Designing a Minibinder for Dihydrofolate Reductase

How can a small helical protein grip a surface that mixes greasy side chains with acids, bases and the exposed backbone of loops? That is the problem posed by this site on dihydrofolate reductase from Gammaproteobacteria. Every structure here is computed, and every verdict on binding is inferred from those models, with no measurement behind it.

The target sequence: MRYVSIIVAKSENNVIGSNGQLPWHLSEDLKKFKSITMGKPMIMGRNTFESIGKALPGRKNIILTRNLNYSAENVCIVNTIEKAIEACGEHKEIMIIGGGEIYKAFLGITNRLYLTNVDIEIEGDVFFPEINLSHWNLISREDYPRTTQRNIGFNMEILERC

The starting binder, 79 residues long: SDAEYLLIFFRMMLKRTLKVLKMYIAKGDKKGVKKLLNGFKLNIKQFRKEFKELGDKKVTKEFERLLKKYVKKIKKALQ

Predicted structure:
Amino acid sequence: MRYVSIIVAKSENNVIGSNGQLPWHLSEDLKKFKSITMGKPMIMGRNTFESIGKALPGRKNIILTRNLNYSAENVCIVNTIEKAIEACGEHKEIMIIGGGEIYKAFLGITNRLYLTNVDIEIEGDVFFPEINLSHWNLISREDYPRTTQRNIGFNMEILERC
Amino acid sequence: SDAEYLLIFFRMMLKRTLKVLKMYIAKGDKKGVKKLLNGFKLNIKQFRKEFKELGDKKVTKEFERLLKKYVKKIKKALQ
Repeated sequence: MRYVSIIVAKSENNVIGSNGQLPWHLSEDLKKFKSITMGKPMIMGRNTFESIGKALPGRKNIILTRNLNYSAENVCIVNTIEKAIEACGEHKEIMIIGGGEIYKAFLGITNRLYLTNVDIEIEGDVFFPEINLSHWNLISREDYPRTTQRNIGFNMEILERC
Repeated sequence: SDAEYLLIFFRMMLKRTLKVLKMYIAKGDKKGVKKLLNGFKLNIKQFRKEFKELGDKKVTKEFERLLKKYVKKIKKALQ
């Protein structure tokens, strides 16, 4: 079975950055992002790619944009969800890494969520869509409470669609 | 490299910090500004520790250059 997975970090009030990045450094989250996505195709919007600044190594980088004249080193440019999925080939899990418009576009066909829930309310202009939890099973949860070195708690959840 | 990977996310955190700072300033939310700047200071301490542990002098130099650039932008936004 193929997984279409969203990976995202969000605040208590559902704020996400253009690439799911909040203005806090969560070392465990960055390590998990790398380990979860390594060796898997990643689908992202142009704004997310431009925030990263280059293709992340070890992973196929697919940019979904209406502008097929857009180009960058070591990326695949596509203009439809269907072509983005085709570009992923035979991989068992494909990763949707943002931003907000890409999350919205893929949520309906997503069957796995990697959520980092950061225990803070923050101002923002891009939000993760509301999730109906009755359609999702909690597979795992790891809690990272506040410490003296990191004054923000968070948790990491994996959910799968029922 | 691990150091180059970390630098990508540091750059993204800097941009997001400045954007959120400007939102709090526009609202007149002084508590939000203080919370964000305190968080920023802790973030920088943690990044610096991690860059030191990774030991890539070229990347660490770029980290300090980017930090200096964004501290100037933050100070200007607070004026």

Each trial edits the current lead, the best binder so far, whose first and second helices face the target.

Trial 1. What happens when we change arginine 16 to aspartate and glutamate 50 to serine? Arg16 lies against target Gly17, Leu22 and Pro23 and pairs with Asp125, while Glu50 hydrogen-bonds to target His25 and Ser27. Prediction: the variant ranks far worse, with no reliable placement on the target. Both shorter side chains may fall short of their partners, but neither edit can be blamed alone.

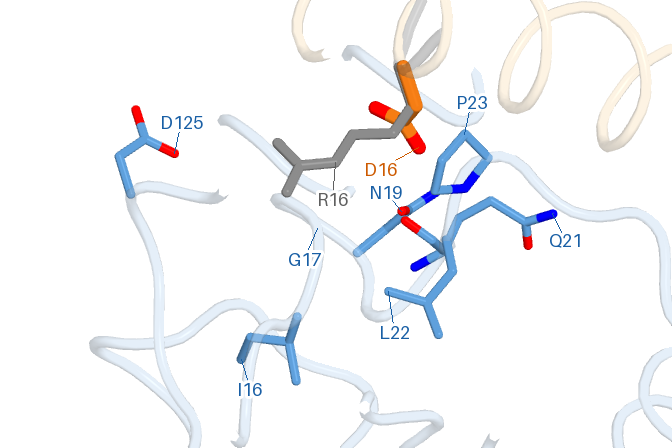
Arginine 16 to aspartate, overlaid on the earlier pose, with the old side chain gray, the new one orange, and target residues including Pro23 and Asp125 blue. Dashes in these pictures mark polar contacts in a single prediction; the discussion ignores those that don't recur across predictions.

Trial 2. Binder Tyr24 rests on target Ile122 and Glu123 and hydrogen-bonds to the latter's backbone. What follows from changing tyrosine 24 to lysine? Prediction: predicted binding is greatly reduced, and the binder's position becomes uncertain. A flexible cation probably cannot replace the ring's broad surface and well-placed hydroxyl, even beside an acid.

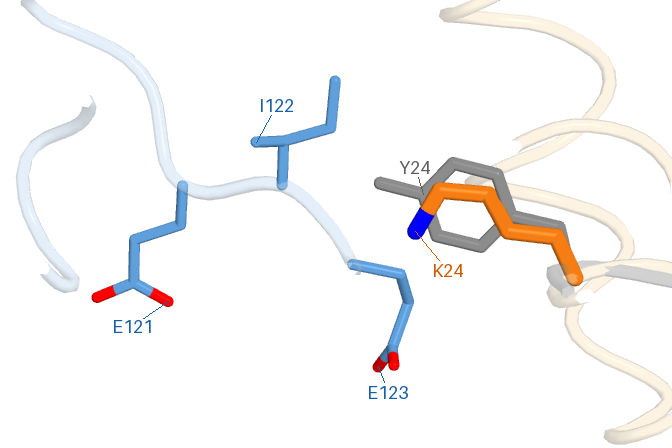
Tyrosine 24 to lysine, overlaid on the earlier pose beside target Ile122 and Glu123.

Trial 3. Binder Lys19 forms a salt bridge with target Asp125. How does changing lysine 19 to asparagine fare? Prediction: the ranking is about the same, so lysine stays. Asparagine only grazes target Ser18, which suggests that the salt bridge contributes little overall.

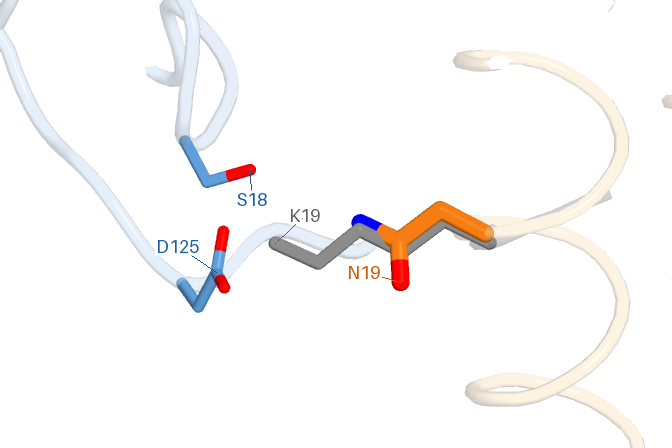
Lysine 19 to asparagine, with target Ser18 and Asp125.

Trial 4. On the second helix, Lys35 touches target Ile120 and hydrogen-bonds to the Glu121 backbone. What about lysine 35 to leucine? Prediction: the edit is predicted to be neutral and is not kept. Leucine still meets Ile120, so the hydrogen bond appears dispensable.

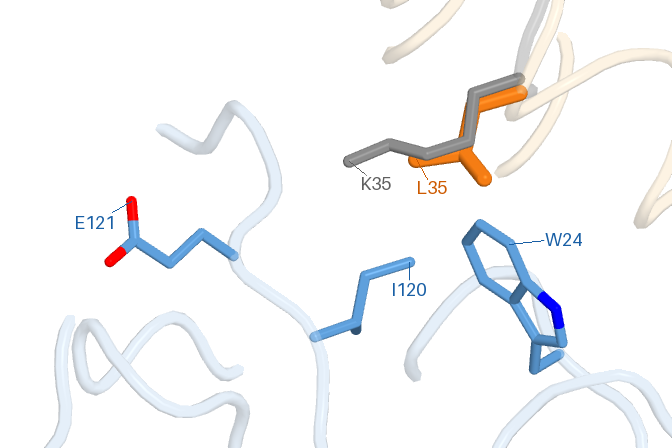
Lysine 35 to leucine, with target Trp24, Ile120 and Glu121.

Trial 5. Binder Phe9 nestles against Leu30 and Phe33 on a target helix. What does changing phenylalanine 9 to leucine do? Prediction: the variant is far inferior by the score and has no dependable bound arrangement. Leucine is also hydrophobic, so this patch probably needs the ring's size or flat shape.

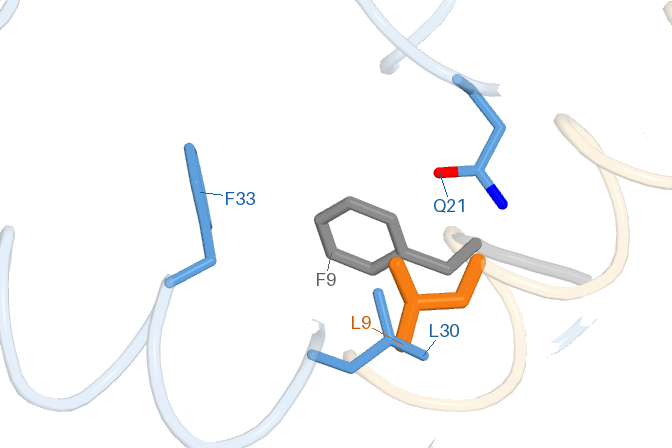
Phenylalanine 9 to leucine, overlaid on the earlier pose beside target Leu30 and Phe33.

Trial 6. Next door, binder Ile8 contacts target Ile52 and Lys54. What should we expect from isoleucine 8 to tyrosine? Prediction: it ranks far worse, and the complex cannot be modelled with confidence. A long ring with a polar tip may not fit where a compact, branched side chain sits.

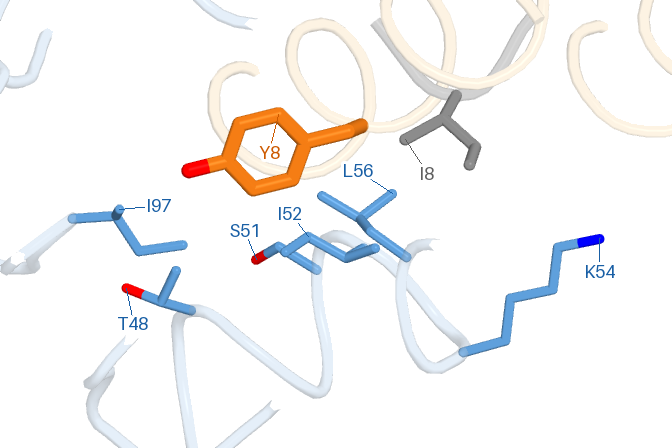
Isoleucine 8 to tyrosine, with target Ile52, Lys54 and Leu56.

Trial 7. What if we combine phenylalanine 9 to serine with asparagine 43 to leucine? Phe9 covers target Leu30 and Phe33, while Asn43 touches target Trp24 and hydrogen-bonds to the backbone of Pro23 and His25. Prediction: the pair is predicted to be strongly deleterious, leaving no trustworthy pose. Losing the ring could suffice, given trial 5, so the effect of leucine 43 is unknown.

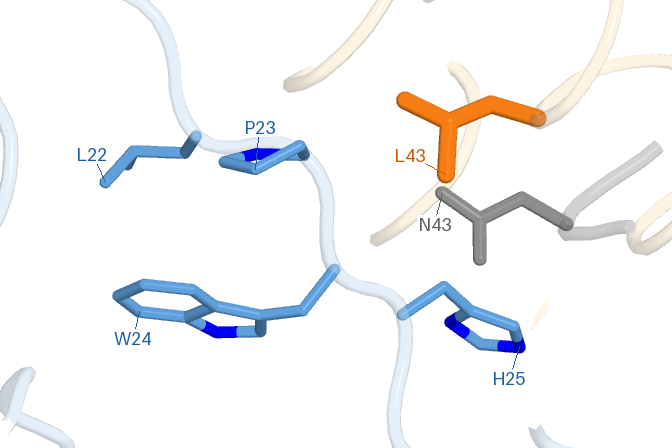
Asparagine 43 to leucine, with target Pro23, Trp24 and His25.

Trial 8. Binder Tyr5 leans on target Lys34 and hydrogen-bonds to the backbone of Leu30 and Lys34. How does tyrosine 5 to tryptophan compare? Prediction: predicted binding is reduced. Tryptophan spreads over target Phe33, Lys34, Leu56 and Arg59 without those hydrogen bonds. Its bulk may fit awkwardly despite touching more residues.

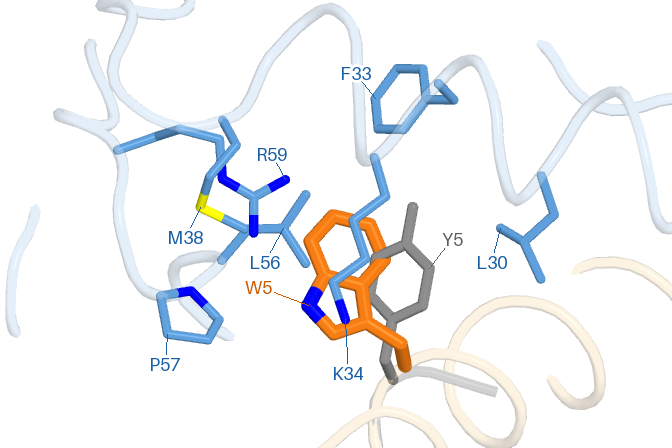
Tyrosine 5 to tryptophan, with target Phe33, Lys34, Leu56 and Arg59.

Trial 9. Binder Lys19 is still paired with target Asp125. What comes of changing lysine 19 to histidine? Prediction: this design ranks better and becomes the current lead. A hydrogen bond to Asp125 replaces the salt bridge. Histidine, being less flexible, may hold that contact at a smaller cost in lost motion.

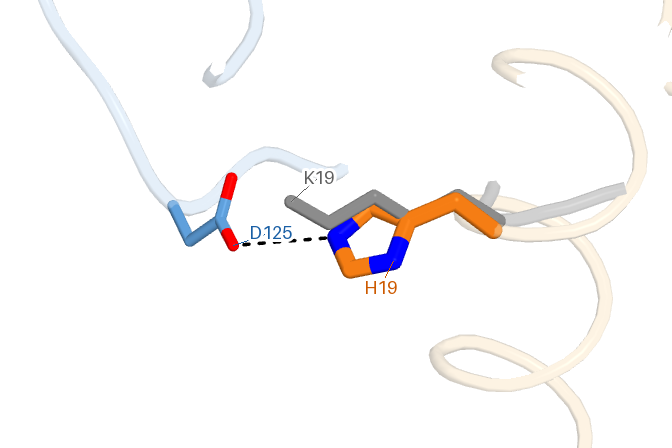
Lysine 19 to histidine, with target Asp125.

Trial 10. Phe47, on the binder's second helix, lies against target His25. What is the effect of phenylalanine 47 to asparagine? Prediction: the variant ranks worse. Asparagine leaves His25 and merely brushes target Leu26. Elsewhere, binder Tyr5 and Arg16 lose hydrogen bonds to the target backbone, and Tyr5 picks up target Pro57 and Arg59. The missing ring contact is a likely cause.

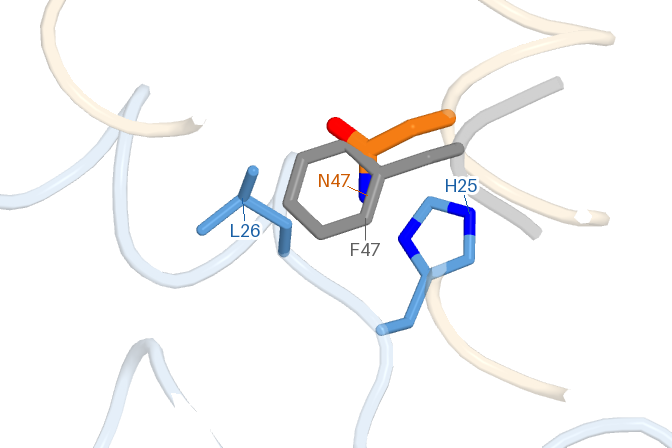
Phenylalanine 47 to asparagine, with target His25 and Leu26.

Trial 11. How do glutamate 4 to methionine and tyrosine 24 to glutamate fare together? Glu4 scarcely reaches target Lys54, while Tyr24 lies on target Glu123 and bonds to its backbone. Prediction: predicted binding is sharply reduced, and no convincing complex emerges. Trading a ring for an acid beside Glu123 is a plausible cause, though the edits are not separated.

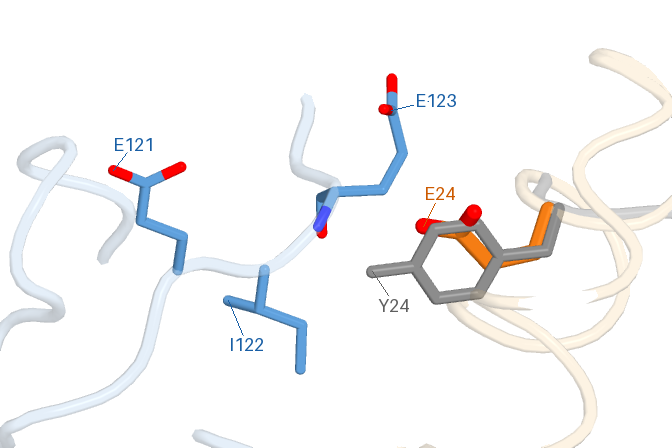
Tyrosine 24 to glutamate, overlaid on the earlier pose beside target Glu121, Ile122 and Glu123.

Trial 12. Binder Met13 touches target Pro23, and binder Asn43 spans target Pro23, Trp24 and His25, bonding to their loop's backbone. What about methionine 13 to phenylalanine with asparagine 43 to serine? Prediction: the pair is predicted to be beneficial, and both edits enter the current lead. Phenylalanine reaches Trp24 as well as Pro23, while serine keeps the contact and backbone bond with His25. Binder Lys35 also meets Trp24, and binder Tyr5 trades its backbone bonds for one to target Arg59. Fuller packing against the loop may explain the gain, but neither edit is tested alone.

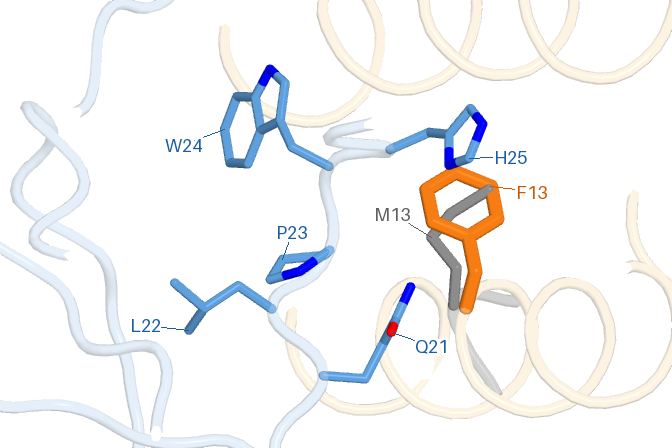
Methionine 13 to phenylalanine, with target Pro23, Trp24 and His25.

Trial 13. Binder Met12 sits among target Asn19, Gln21, Ser51 and Ile52. What happens on changing methionine 12 to tyrosine? Prediction: the result is far inferior by the score. Tyrosine retains Gln21 and Ser51 but loses Asn19 and Ile52. A rigid ring probably cannot follow this surface as pliable methionine does.

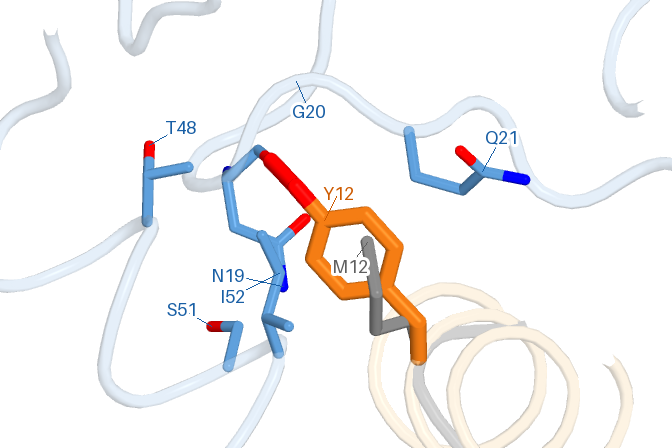
Methionine 12 to tyrosine, with target Asn19, Gln21, Ser51 and Ile52.

Trial 14. Binder Arg16 still contacts target Gly17, Leu22 and Pro23 and forms a salt bridge with Asp125. What does arginine 16 to glutamate bring? Prediction: predicted binding is improved, and this becomes the current lead. Glutamate preserves the packing and hydrogen-bonds to both the backbone and side chains of target Ser18 and Asn19. The binder's Phe9 backbone also bonds to target Gln21, and its Met12 reaches target Gly20. This network apparently outweighs the salt bridge, so negative charge at position 16 is unlikely to explain trial 1 by itself.

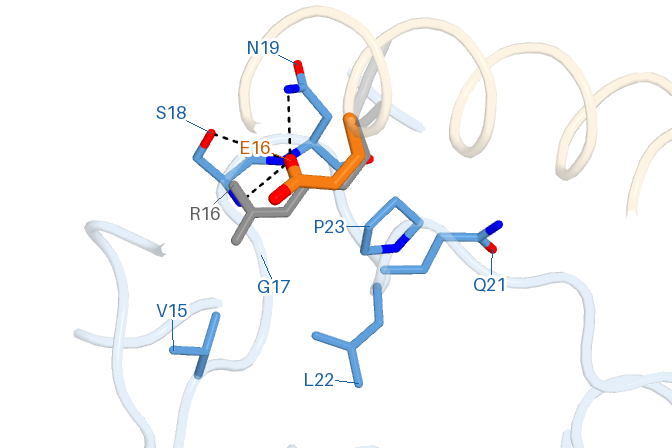
Arginine 16 to glutamate, with target Gly17, Ser18, Asn19 and Pro23.

Trial 15. What results from phenylalanine 13 to methionine together with glutamate 16 to methionine? Phe13 covers target Pro23 and Trp24, and Glu16 bonds to target Ser18 and Asn19. Prediction: the design ranks worse. Both methionines maintain the packing, and Met13 adds target His25, but the hydrogen bonds from position 16 vanish, as do contacts from binder Phe9, Met12 and Lys15 to the same loop. That lost network probably matters, although either edit could contribute.

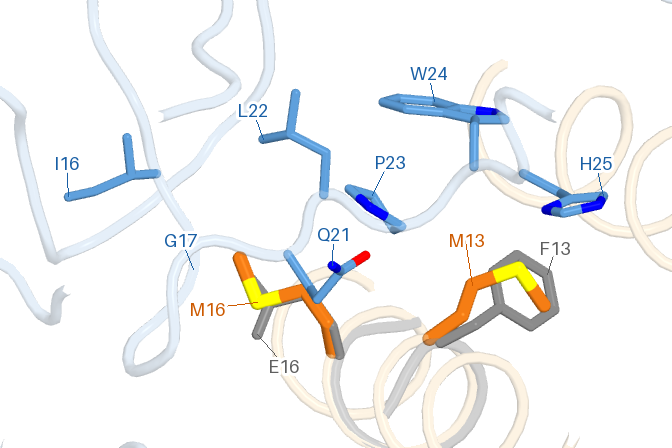
Glutamate 16 to methionine and phenylalanine 13 to methionine, with target Gly17, Leu22, Pro23 and Trp24.

Trial 16. With binder Phe47 resting on target His25, how does phenylalanine 47 to tyrosine compare? Prediction: predicted binding is essentially unchanged, and phenylalanine stays. Tyrosine keeps the contact and adds a hydrogen bond to His25. Taken with trial 10, this suggests that the ring does the useful work.

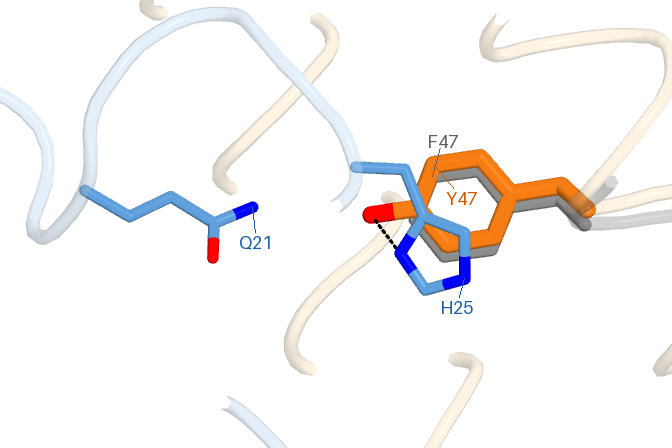
Phenylalanine 47 to tyrosine, with target Gln21 and His25.

Trial 17. Binder Tyr5 now touches target Leu30, Lys34 and Leu56. What follows from tyrosine 5 to glutamate? Prediction: the edit is predicted to be neutral and is not carried forward. Glutamate loses Leu30, keeps Lys34 and Leu56, and forms a salt bridge with target Arg59. The charge pair may offset the lost packing.

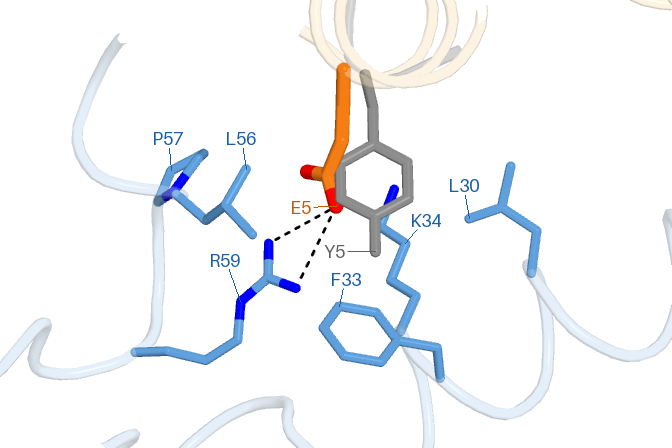
Tyrosine 5 to glutamate, with target Leu30, Lys34, Leu56 and Arg59.

Trial 18. Binder His19 now hydrogen-bonds to target Ser18 and Asp125. What about histidine 19 to asparagine? Prediction: the variant ranks about level, so histidine remains. Asparagine holds only Ser18, while binder Glu16 loses its bond to the Ser18 side chain and sits near the like charge of Asp125. Binder Val20 gains target Pro23, but the contacts do not readily explain the even result.

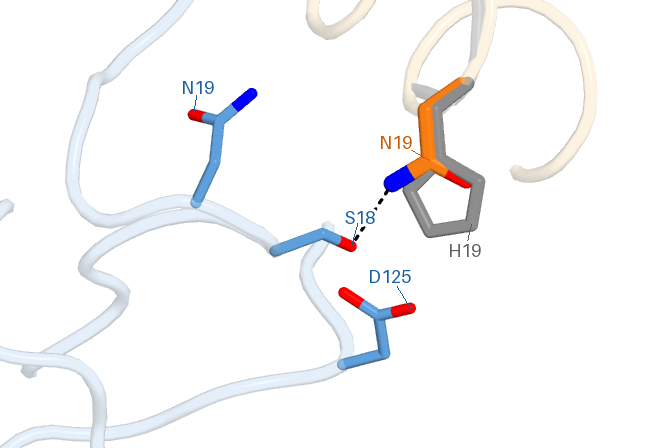
Histidine 19 to asparagine, with target Ser18, Asn19 and Asp125.

The best design overall comes from trial 14. It carries methionine 13 to phenylalanine, arginine 16 to glutamate, lysine 19 to histidine and asparagine 43 to serine. It ranks far better than the start, and its interface is predicted with confidence.

Its sequence: SDAEYLLIFFRMFLKETLHVLKMYIAKGDKKGVKKLLNGFKLSIKQFRKEFKELGDKKVTKEFERLLKKYVKKIKKALQ

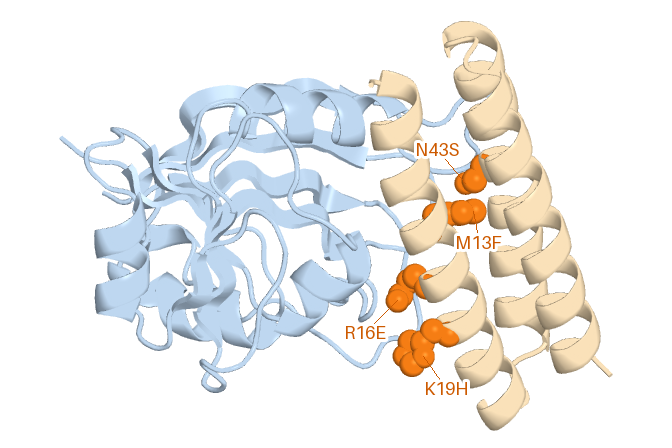
The whole final complex, with the target pale blue, the binder pale orange, and side chains that differ from the start as orange spheres.

What, then, does this target want? Along the binder's first helix, the predictions favor hydrophobic side chains of particular shapes: compact isoleucine at 8 and flexible methionine at 12 against target Ile52, phenylalanine at 9 against target Leu30 and Phe33, and tyrosine at 24 against target Ile122 and Glu123. They also favor glutamate at 16, hydrogen-bonded to target Ser18 and Asn19. At binder position 19, histidine outranks lysine, although asparagine does about as well as histidine in the final design.

Around target Pro23, Trp24 and His25, the predictions favor binder Phe13 and Ser43 as a pair, with an aromatic ring at 47. Binder positions 5 and 35 allow some freedom, accepting glutamate and leucine respectively. The predictions argue against tyrosine at 8 or 12, tryptophan at 5, aspartate at 16 combined with serine at 50, and loss of the ring at 9, 24 or 47.